The starting design is a 74-residue minibinder that lays three strands, a loop and part of a helix against its target, an ACT domain-containing protein from Eubacteriales. Every structure and effect described here rests on computed prediction, not measurement.

Target sequence: MAIRQVSVFVENRPGKLHETLKMIADSGLNIRALSIAETKDFGILRLITSDTPKTIEVLSKESIINTTTVIAAKLEDRVGALCYVLDFLAQAEVNIEYIYAFTASEDFGAYVVIRVDDAQKAEEVLKAHNIPTLCEDDIKDI

Starting binder sequence: EPEKYELIDLKLYIFRNEDTGKKLVAAVLRFRVESNGKTKTVTVLVLVSESDSEDEIEAKALKKFDEKYAKYLQ

Computed backbone of the complex, before any changes:
């Protein structure tokens, strides 16, 4: 089952990213994964936290935010583990838009966050190949 | 404390919120700002409606800029 990413649109000025991250920390939210991307004229802070509804509530007060669907897929600790997962998606003609690391603890294993054009198809493909994925309840507990 | 500012660019970005199914329209405006004898380019992001005119969008951006002036010059 797919999970929700909160995207925060960040004006291109010094200190804005720190302000945003401080609001998250002050609210008691744990960051499970993050990535920073640039578009033409602004940045996008991509977040997966321990409490998605609270993240939306806290950040929407002062920031433009959006929510998108992403997949957190488990990676085995071996050479080529990421390529192994991505090969299944490519064979199914699922387009991968971006990838970033999940910062889960050693106890829960290694995961990668994958944004795709068809999240339902991607989940079906990964499930058919026995690749574990996280759901919203999982990210609360880790 | 800007002495003078001028809109030099306006772009619209349309996103779909997959949680709610609704469109989000963000306007990115660039202003040339003169303050304390110096000139800088400042970017302001505002939420807008698809029906907003360019004048309405500029007014929203100027209001946000005026309210948060110091943050935009950092």
């Amino acid at each position: 089952m797919a999970i929700r990413q909160v995207s925060v649109f960040v004006e291109n000025r010094p200190g804005k990213l720190h302000e945003t991250l401080k609001m998250i920390a002050d609210s008691g939210l744990n960051i499970r994964a993050l990535s920073i991307a640039e578009t033409k004229d602004f940045g996008i802070l991509r977040l997966i936290t321990s409490d998605t509804p609270k993240t939306i509530e806290v950040l929407s007060k002062e920031s433009i935010i959006n929510t998108t669907t992403v997949i957190a897929a488990k990676l085995e600790d071996r050479v080529g583990a990421l390529c192994y997962v991505l090969d299944f998606l490519a064979q199914a003609e699922v387009n991968i838009e971006y990838i970033y690391a999940f910062t889960a603890s050693e106890d829960f294993g290694a995961y990668v966050v994958i944004r795709v054009d068809d999240a339902q198809k991607a989940e079906e493909v990964l499930k058919a190949h026995n690749i574990p994925t996280l759901c919203e309840d999982d990210i609360k507990d880790i | 404390e800007p002495e003078k500012y001028e809109l030099i660019d306006l772009k619209l970005y349309i996103f779909r919120n997959e949680d709610t199914g609704k469109k989000l329209v963000a306007a990115v405006l660039r202003f040339r700002v003169e303050s304390n004898g110096k000139t800088k380019t400042v970017t302001v992001l505002v939420l807008v409606s698809e029906s907003d005119s360019e004048d309405e969008i500029e007014a929203k951006a100027l209001k946000k800029f005026d309210e948060k002036y110091a943050k935009y010059l950092q």

At one end of the interface, the binder's loop residues Glu18 and Asp19 meet target Thr67 to Thr69 and form salt bridges with target Arg115 and Arg4, respectively. In the middle, binder Tyr13, Phe15, Leu24, Val28, Leu45 and Leu47 cover a hydrophobic patch made of target Phe9, Phe42 and Ile64. Around it, binder Lys11 pairs with target Asp41, and binder Lys64 with target Glu11. All mutations are in the binder, and each mutant is compared with the baseline, the best design so far.

The first mutant has methionine in place of Asp19 and isoleucine in place of Leu47, and its predicted affinity is compromised. No reliable pose emerges, so the new contacts are unknown. Methionine cannot keep the salt bridge to target Arg4, a plausible cost, but the change beside target Ile64 may also matter.

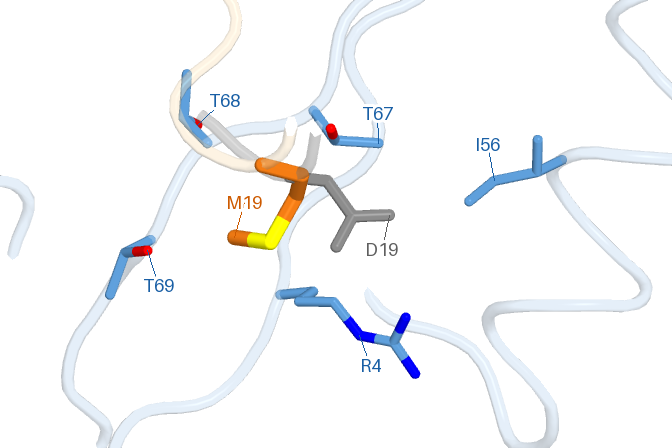
Methionine in place of Asp19 near target Arg4 and Thr67, with the old side chain gray, the new one orange and target residues blue. These views use one predicted model apiece and draw its polar contacts as dashes; the text counts only contacts that most of the models share.

Once tyrosine in place of Glu18 and glutamine in place of Lys68 are introduced, the modelled interaction persists about unaltered. Tyr18 gives up the salt bridge to target Arg115 and the hydrogen bonds to target Thr69, but keeps the backbone hydrogen bond with target Thr67 and lies against the next two threonines. Helix position 68 only grazes the target with either residue. The starting design remains the baseline.

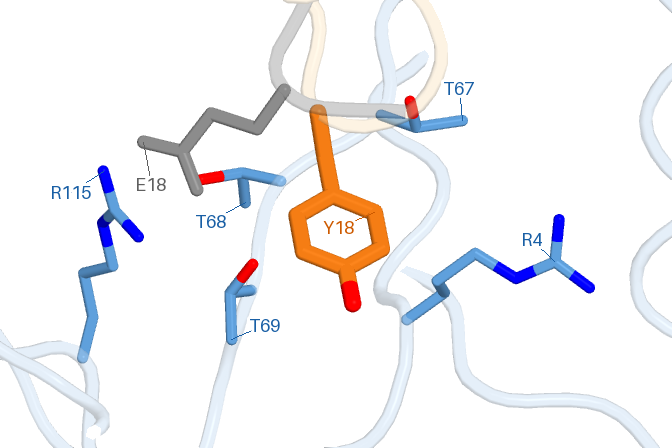
Tyrosine in place of Glu18, with target Thr67, Thr68, Thr69 and Arg115.

Computationally, the binder carrying isoleucine in place of Val44 binds favorably compared with the baseline. Both side chains, on the third strand, merely brush target Glu11. Elsewhere, target Asn66 gains contact with binder Leu24 and loses a hydrogen bond to binder Asn17. These shifts do not clearly explain the gain. Ile44 is carried forward.

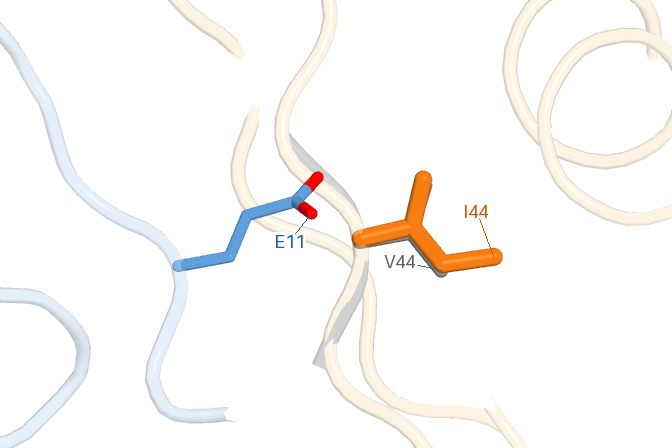
Isoleucine in place of Val44, beside target Glu11.

Think of lysine in place of Thr43 together with asparagine in place of Ile44 as a large downgrade to predicted binding. The old residues hardly reach the target, and the mutant cannot be placed on it with confidence. Threonine and isoleucine are β-branched and suit strands, so losing both may unsettle the third strand.

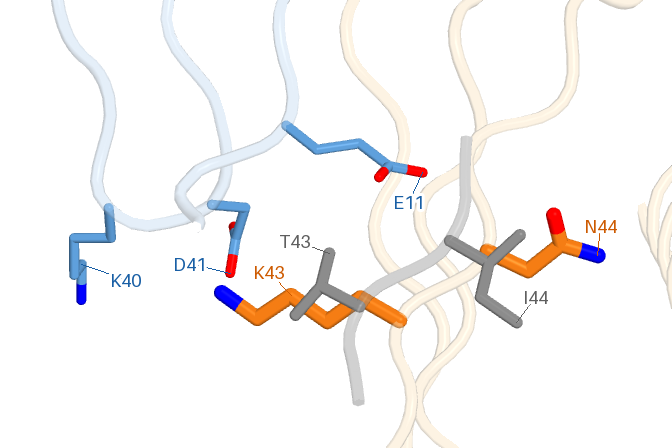
Lysine in place of Thr43 and asparagine in place of Ile44, with target Glu11, Lys40 and Asp41.

In silico, the affinity of the mutant with arginine in place of Lys11 and proline in place of Thr43 declines relative to the baseline. On the first strand, Arg11 loses the salt bridge to target Asp41 while staying near the positive charge of target Lys40. Pro43 only skims the target loop from Glu11 to Arg13. The lost charge pair is a likely cause, though the two mutations are not separated.

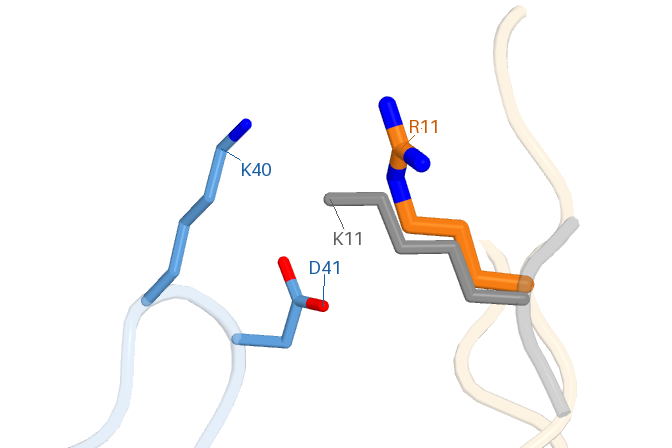
Arginine in place of Lys11, with target Lys40 and Asp41.

With alanine in place of Val28 and glutamate in place of Tyr72, predicted affinity is essentially unaltered. On the second strand, the smaller Ala28 keeps contact with target Asp41 but not Phe42. On the helix, Glu72 trades a hydrogen bond to target Glu11 for a salt bridge to target Arg13, and binder Arg30 now pairs with target Asp41. Gains and losses appear to cancel, and the baseline stands.

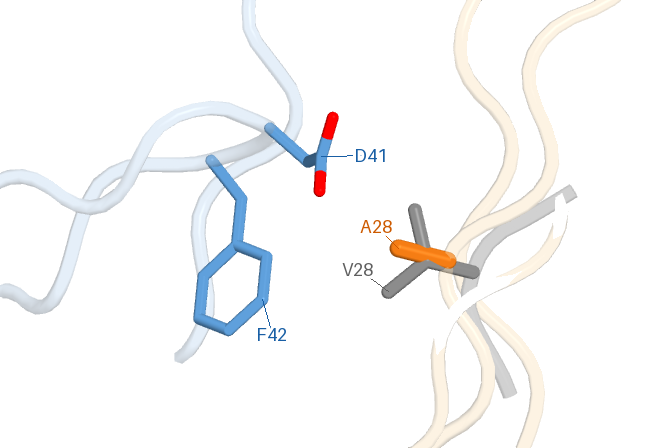
Alanine in place of Val28, with target Asp41 and Phe42.

Once lysine in place of Arg16 and leucine in place of Glu18 are introduced, the computed interaction weakens. Position 16 loses its backbone hydrogen bond to target Asn66. Leu18 still rests against target Thr68, Thr69 and Arg115, but makes none of glutamate's polar links, including the backbone bond to target Thr67. This target strand seems to need hydrogen bonding as well as cover.

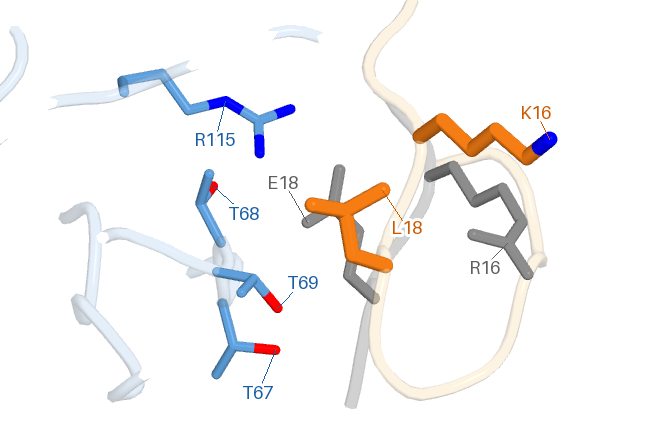
Leucine in place of Glu18 and lysine in place of Arg16, with target Thr67 to Thr69 and Arg115.

The binder carrying alanine in place of Val28 and proline in place of Thr43 is computed to bind more favorably than the baseline. Pro43 settles against target Arg13, while Ala28 draws back from target Asp41 and Phe42. Binder Tyr13 gains contact with target Asp41, and binder Leu45 with target Val10. Each mutation has appeared with another partner without benefit, which suggests that context matters. Both join the baseline.

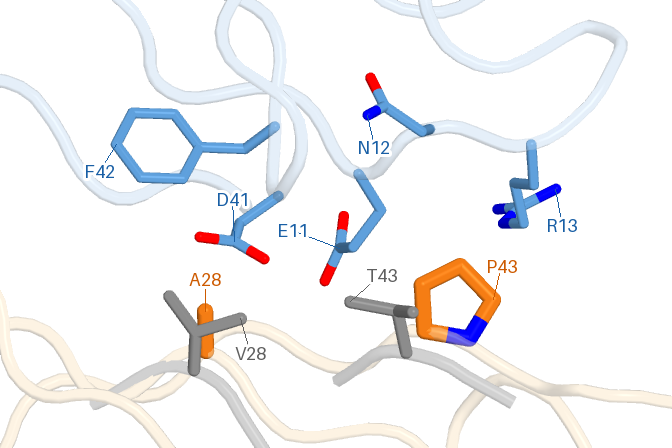
Proline in place of Thr43 and alanine in place of Val28, with target Glu11 to Arg13, Asp41 and Phe42.

Alanine in place of Lys64 with glutamate in place of Tyr69 amounts to a downgrade in expected binding. In the baseline, both helix residues hold target Glu11, the lysine by a salt bridge and the tyrosine by a hydrogen bond. The mutant loses both links, and a new contact between binder Phe65 and target Arg13 apparently does not make up for them.

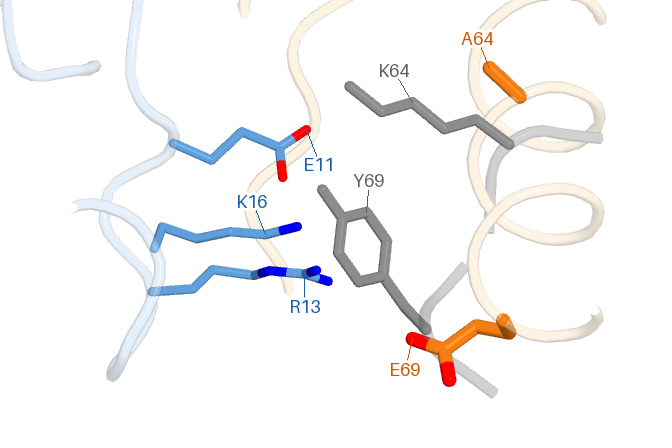
Glutamate in place of Tyr69 and alanine in place of Lys64, with target Glu11, Arg13 and Lys16.

In silico, affinity with arginine in place of Lys11 and tyrosine in place of Glu18 falls far below the baseline. Arg11 keeps the salt bridge to target Asp41 this time, so suspicion falls on the loop. Tyr18 only leans on target Arg115, without the charge pairing or the bonds to target Thr69. Unlike in the earlier tyrosine mutant, the backbone bond to target Thr67 is also gone.

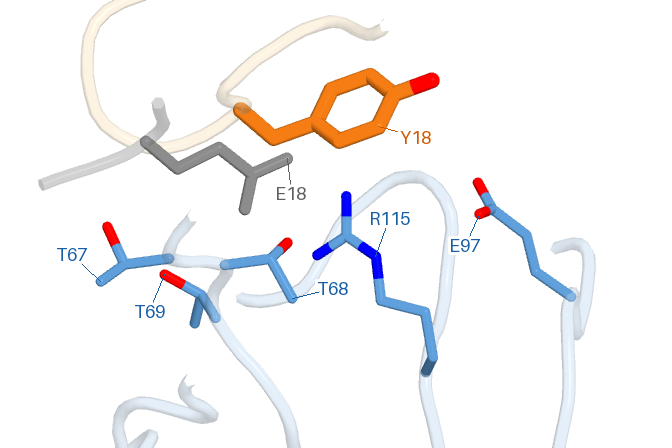
Tyrosine in place of Glu18, with target Thr67 to Thr69, Glu97 and Arg115.

For asparagine in place of Asp19 and valine in place of Ile44, predicted affinity is compromised. Asn19 stays against target Arg4 and hydrogen bonds to target Thr67, but its neutral amide cannot form the salt bridge. Val44 still hardly meets the target, yet it reverses an earlier gain, so either mutation could be responsible.

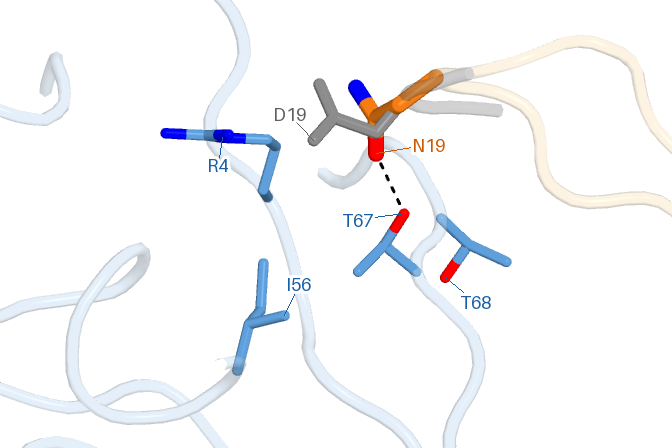
Asparagine in place of Asp19, with target Arg4, Ile56, Thr67 and Thr68.

Once serine is introduced in place of Asp9, the modelled interaction stays much the same. The first-strand aspartate sits near the like charge of target Asp41, whereas serine makes no lasting target contact. Any repulsion relieved seems minor, and the baseline is unchanged.

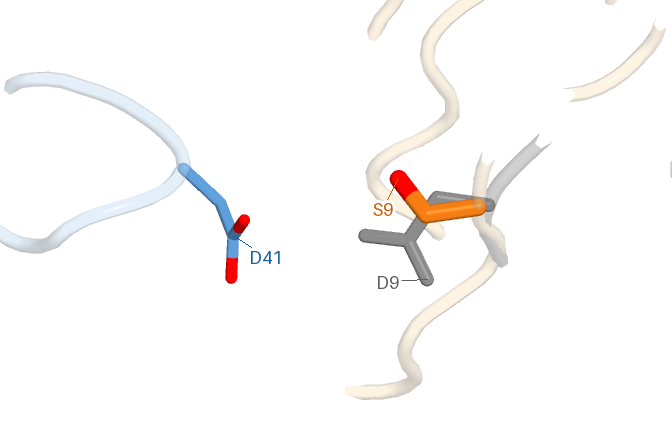
Serine in place of Asp9, near target Asp41.

Computationally, the binder carrying only tyrosine in place of Glu18 binds far less favorably than the baseline. The ring lies against target Thr68 and Arg115, but the salt bridge and the hydrogen bonds to target Thr67 and Thr69 vanish, as does the backbone bond from binder Asn17 to target Asn66. Here the loss belongs to one mutation. Tyrosine's earlier tolerance, in a different sequence, may reflect the backbone pairing that survives there.

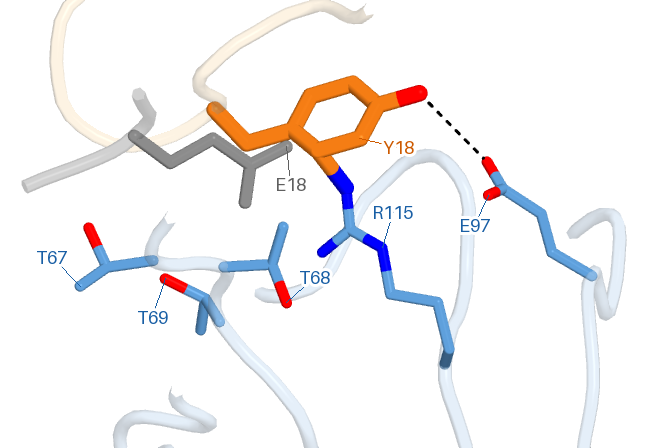
Tyrosine in place of Glu18, shown among target Thr67, Thr68, Thr69 and Arg115.

Think of leucine in place of Glu18, on its own, as a large downgrade to predicted binding. Of glutamate's partners, Leu18 touches only target Arg115. The loop appears to slip along the target: binder Arg16 and Asn17 lose their backbone bonds to target Asn66, and binder Asp19 exchanges its salt bridge with target Arg4 for hydrogen bonds to target Thr69. Glu18 probably holds this whole segment in register.

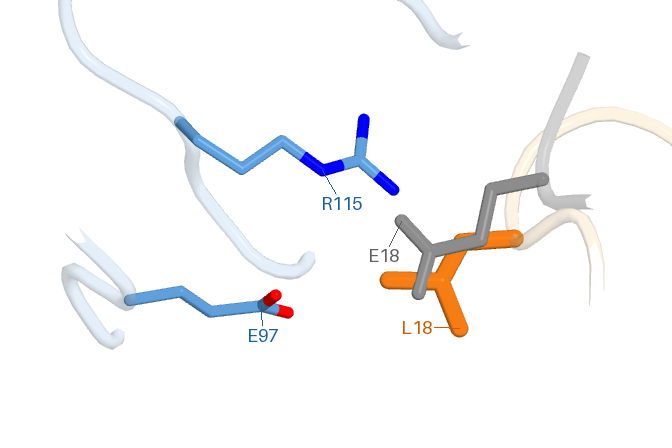
Leucine in place of Glu18, with the old binder laid onto the new pose, near target Glu97 and Arg115.

In silico, the affinity of the mutant with arginine in place of Lys11 and glutamate in place of Tyr72 improves over the baseline. Tyr72 makes little target contact in this baseline, whereas Glu72 forms a salt bridge with target Arg13. Arg11 keeps the bridge to target Asp41 and lies along target Lys40, and binder Ala26 now meets target Phe9. The added charge pair is a reasonable explanation, though it is not tested alone. Both mutations are carried forward.

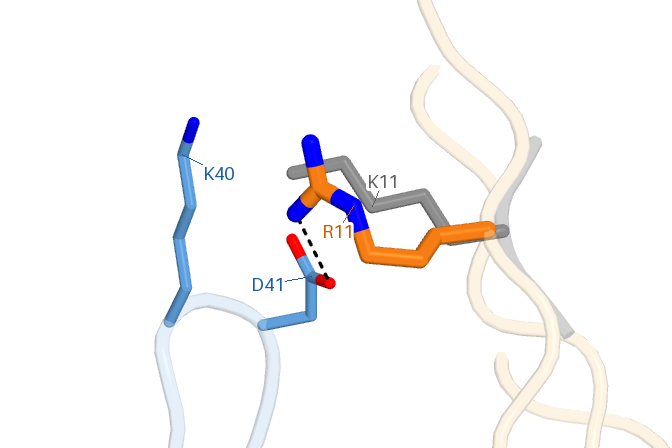
Arginine in place of Lys11, beside target Lys40 and Asp41.

With serine in place of Tyr13 and arginine in place of Lys64, computed affinity is compromised. On the first strand, Tyr13 spans target Thr39, Asp41 and Phe42 and hydrogen bonds to the aspartate, while serine reaches only the phenylalanine. Arg64 keeps the bridge to target Glu11 and bonds to the backbone of target Glu62, but approaches the like charge of target Lys16. Losing the ring probably matters, and repulsion may add to the cost.

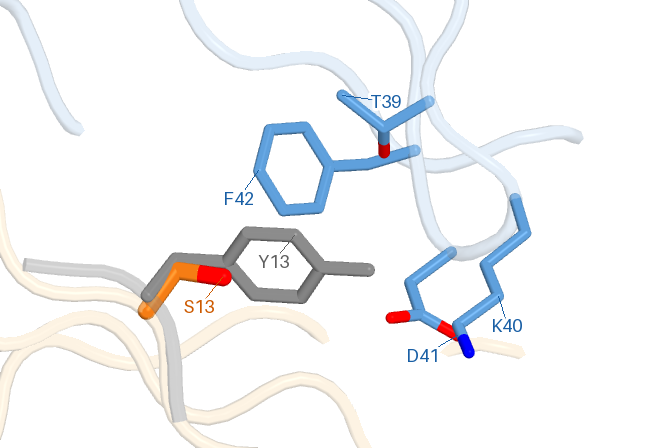
Serine in place of Tyr13, with target Thr39, Lys40, Asp41 and Phe42.

Once serine in place of Asp9 and lysine in place of Leu47 are introduced, the predicted interaction strengthens. Ser9 again removes a negative charge near target Asp41. Lys47 keeps leucine's contact with target Ile64, presumably through its hydrocarbon stem, and binder Leu24 gains contact with target Phe9. Serine alone is neutral on an earlier baseline, which hints at the lysine or the combination, but the contacts offer no clear mechanism. Both mutations are kept.

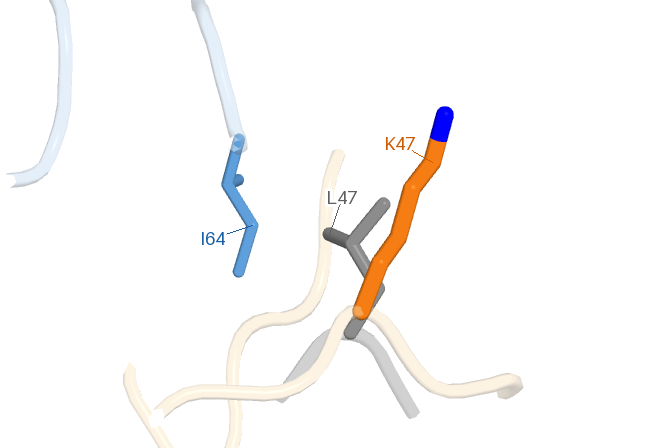
Lysine in place of Leu47, against target Ile64.

This last mutant is the best design overall, with a confidently modelled interface and predicted binding far better than that of the starting design. It carries Ser9, Arg11, Ala28, Pro43, Ile44, Lys47 and Glu72.

Final binder sequence: EPEKYELISLRLYIFRNEDTGKKLVAAALRFRVESNGKTKTVPILVKVSESDSEDEIEAKALKKFDEKYAKELQ

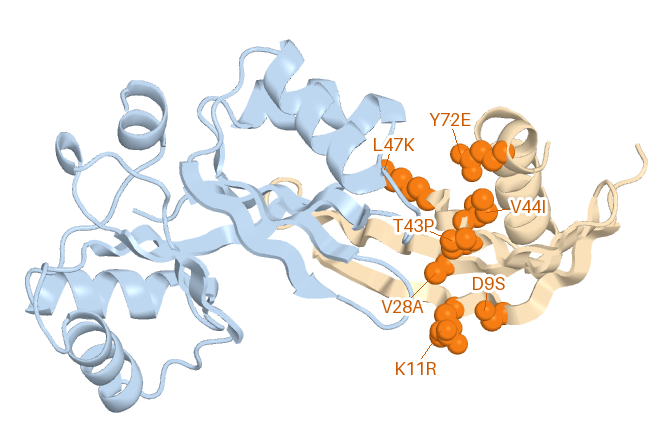
The final complex, with the target pale blue, the binder pale orange and the side chains that differ from the start as orange spheres.

Against this target, the predictions favor an acidic binder loop. Glu18 is the best-supported anchor, pairing its backbone with target Thr67 and its charge with target Arg115, while Asp19 meets target Arg4. In the center they favor aromatic and aliphatic side chains, binder Phe15, Leu24 and Leu45, over target Phe9, Phe42 and Ile64. Binder Tyr13 and a positive residue at position 11 serve target Asp41. The helix does best with complementary polar groups: binder Lys64 and Tyr69 for target Glu11, and binder Glu72 for target Arg13. Isoleucine is preferred to valine at binder position 44 despite scant contact, whereas Ala28 with Pro43, and Ser9 with Lys47, are supported only as pairs.

The predictions most clearly disfavor leucine or tyrosine at binder position 18 when the backbone pairing is lost. On the weaker evidence of double mutants, they also argue against neutralizing binder Asp19, shrinking binder Tyr13, removing the helix's hold on target Glu11, and placing lysine and asparagine together at binder positions 43 and 44.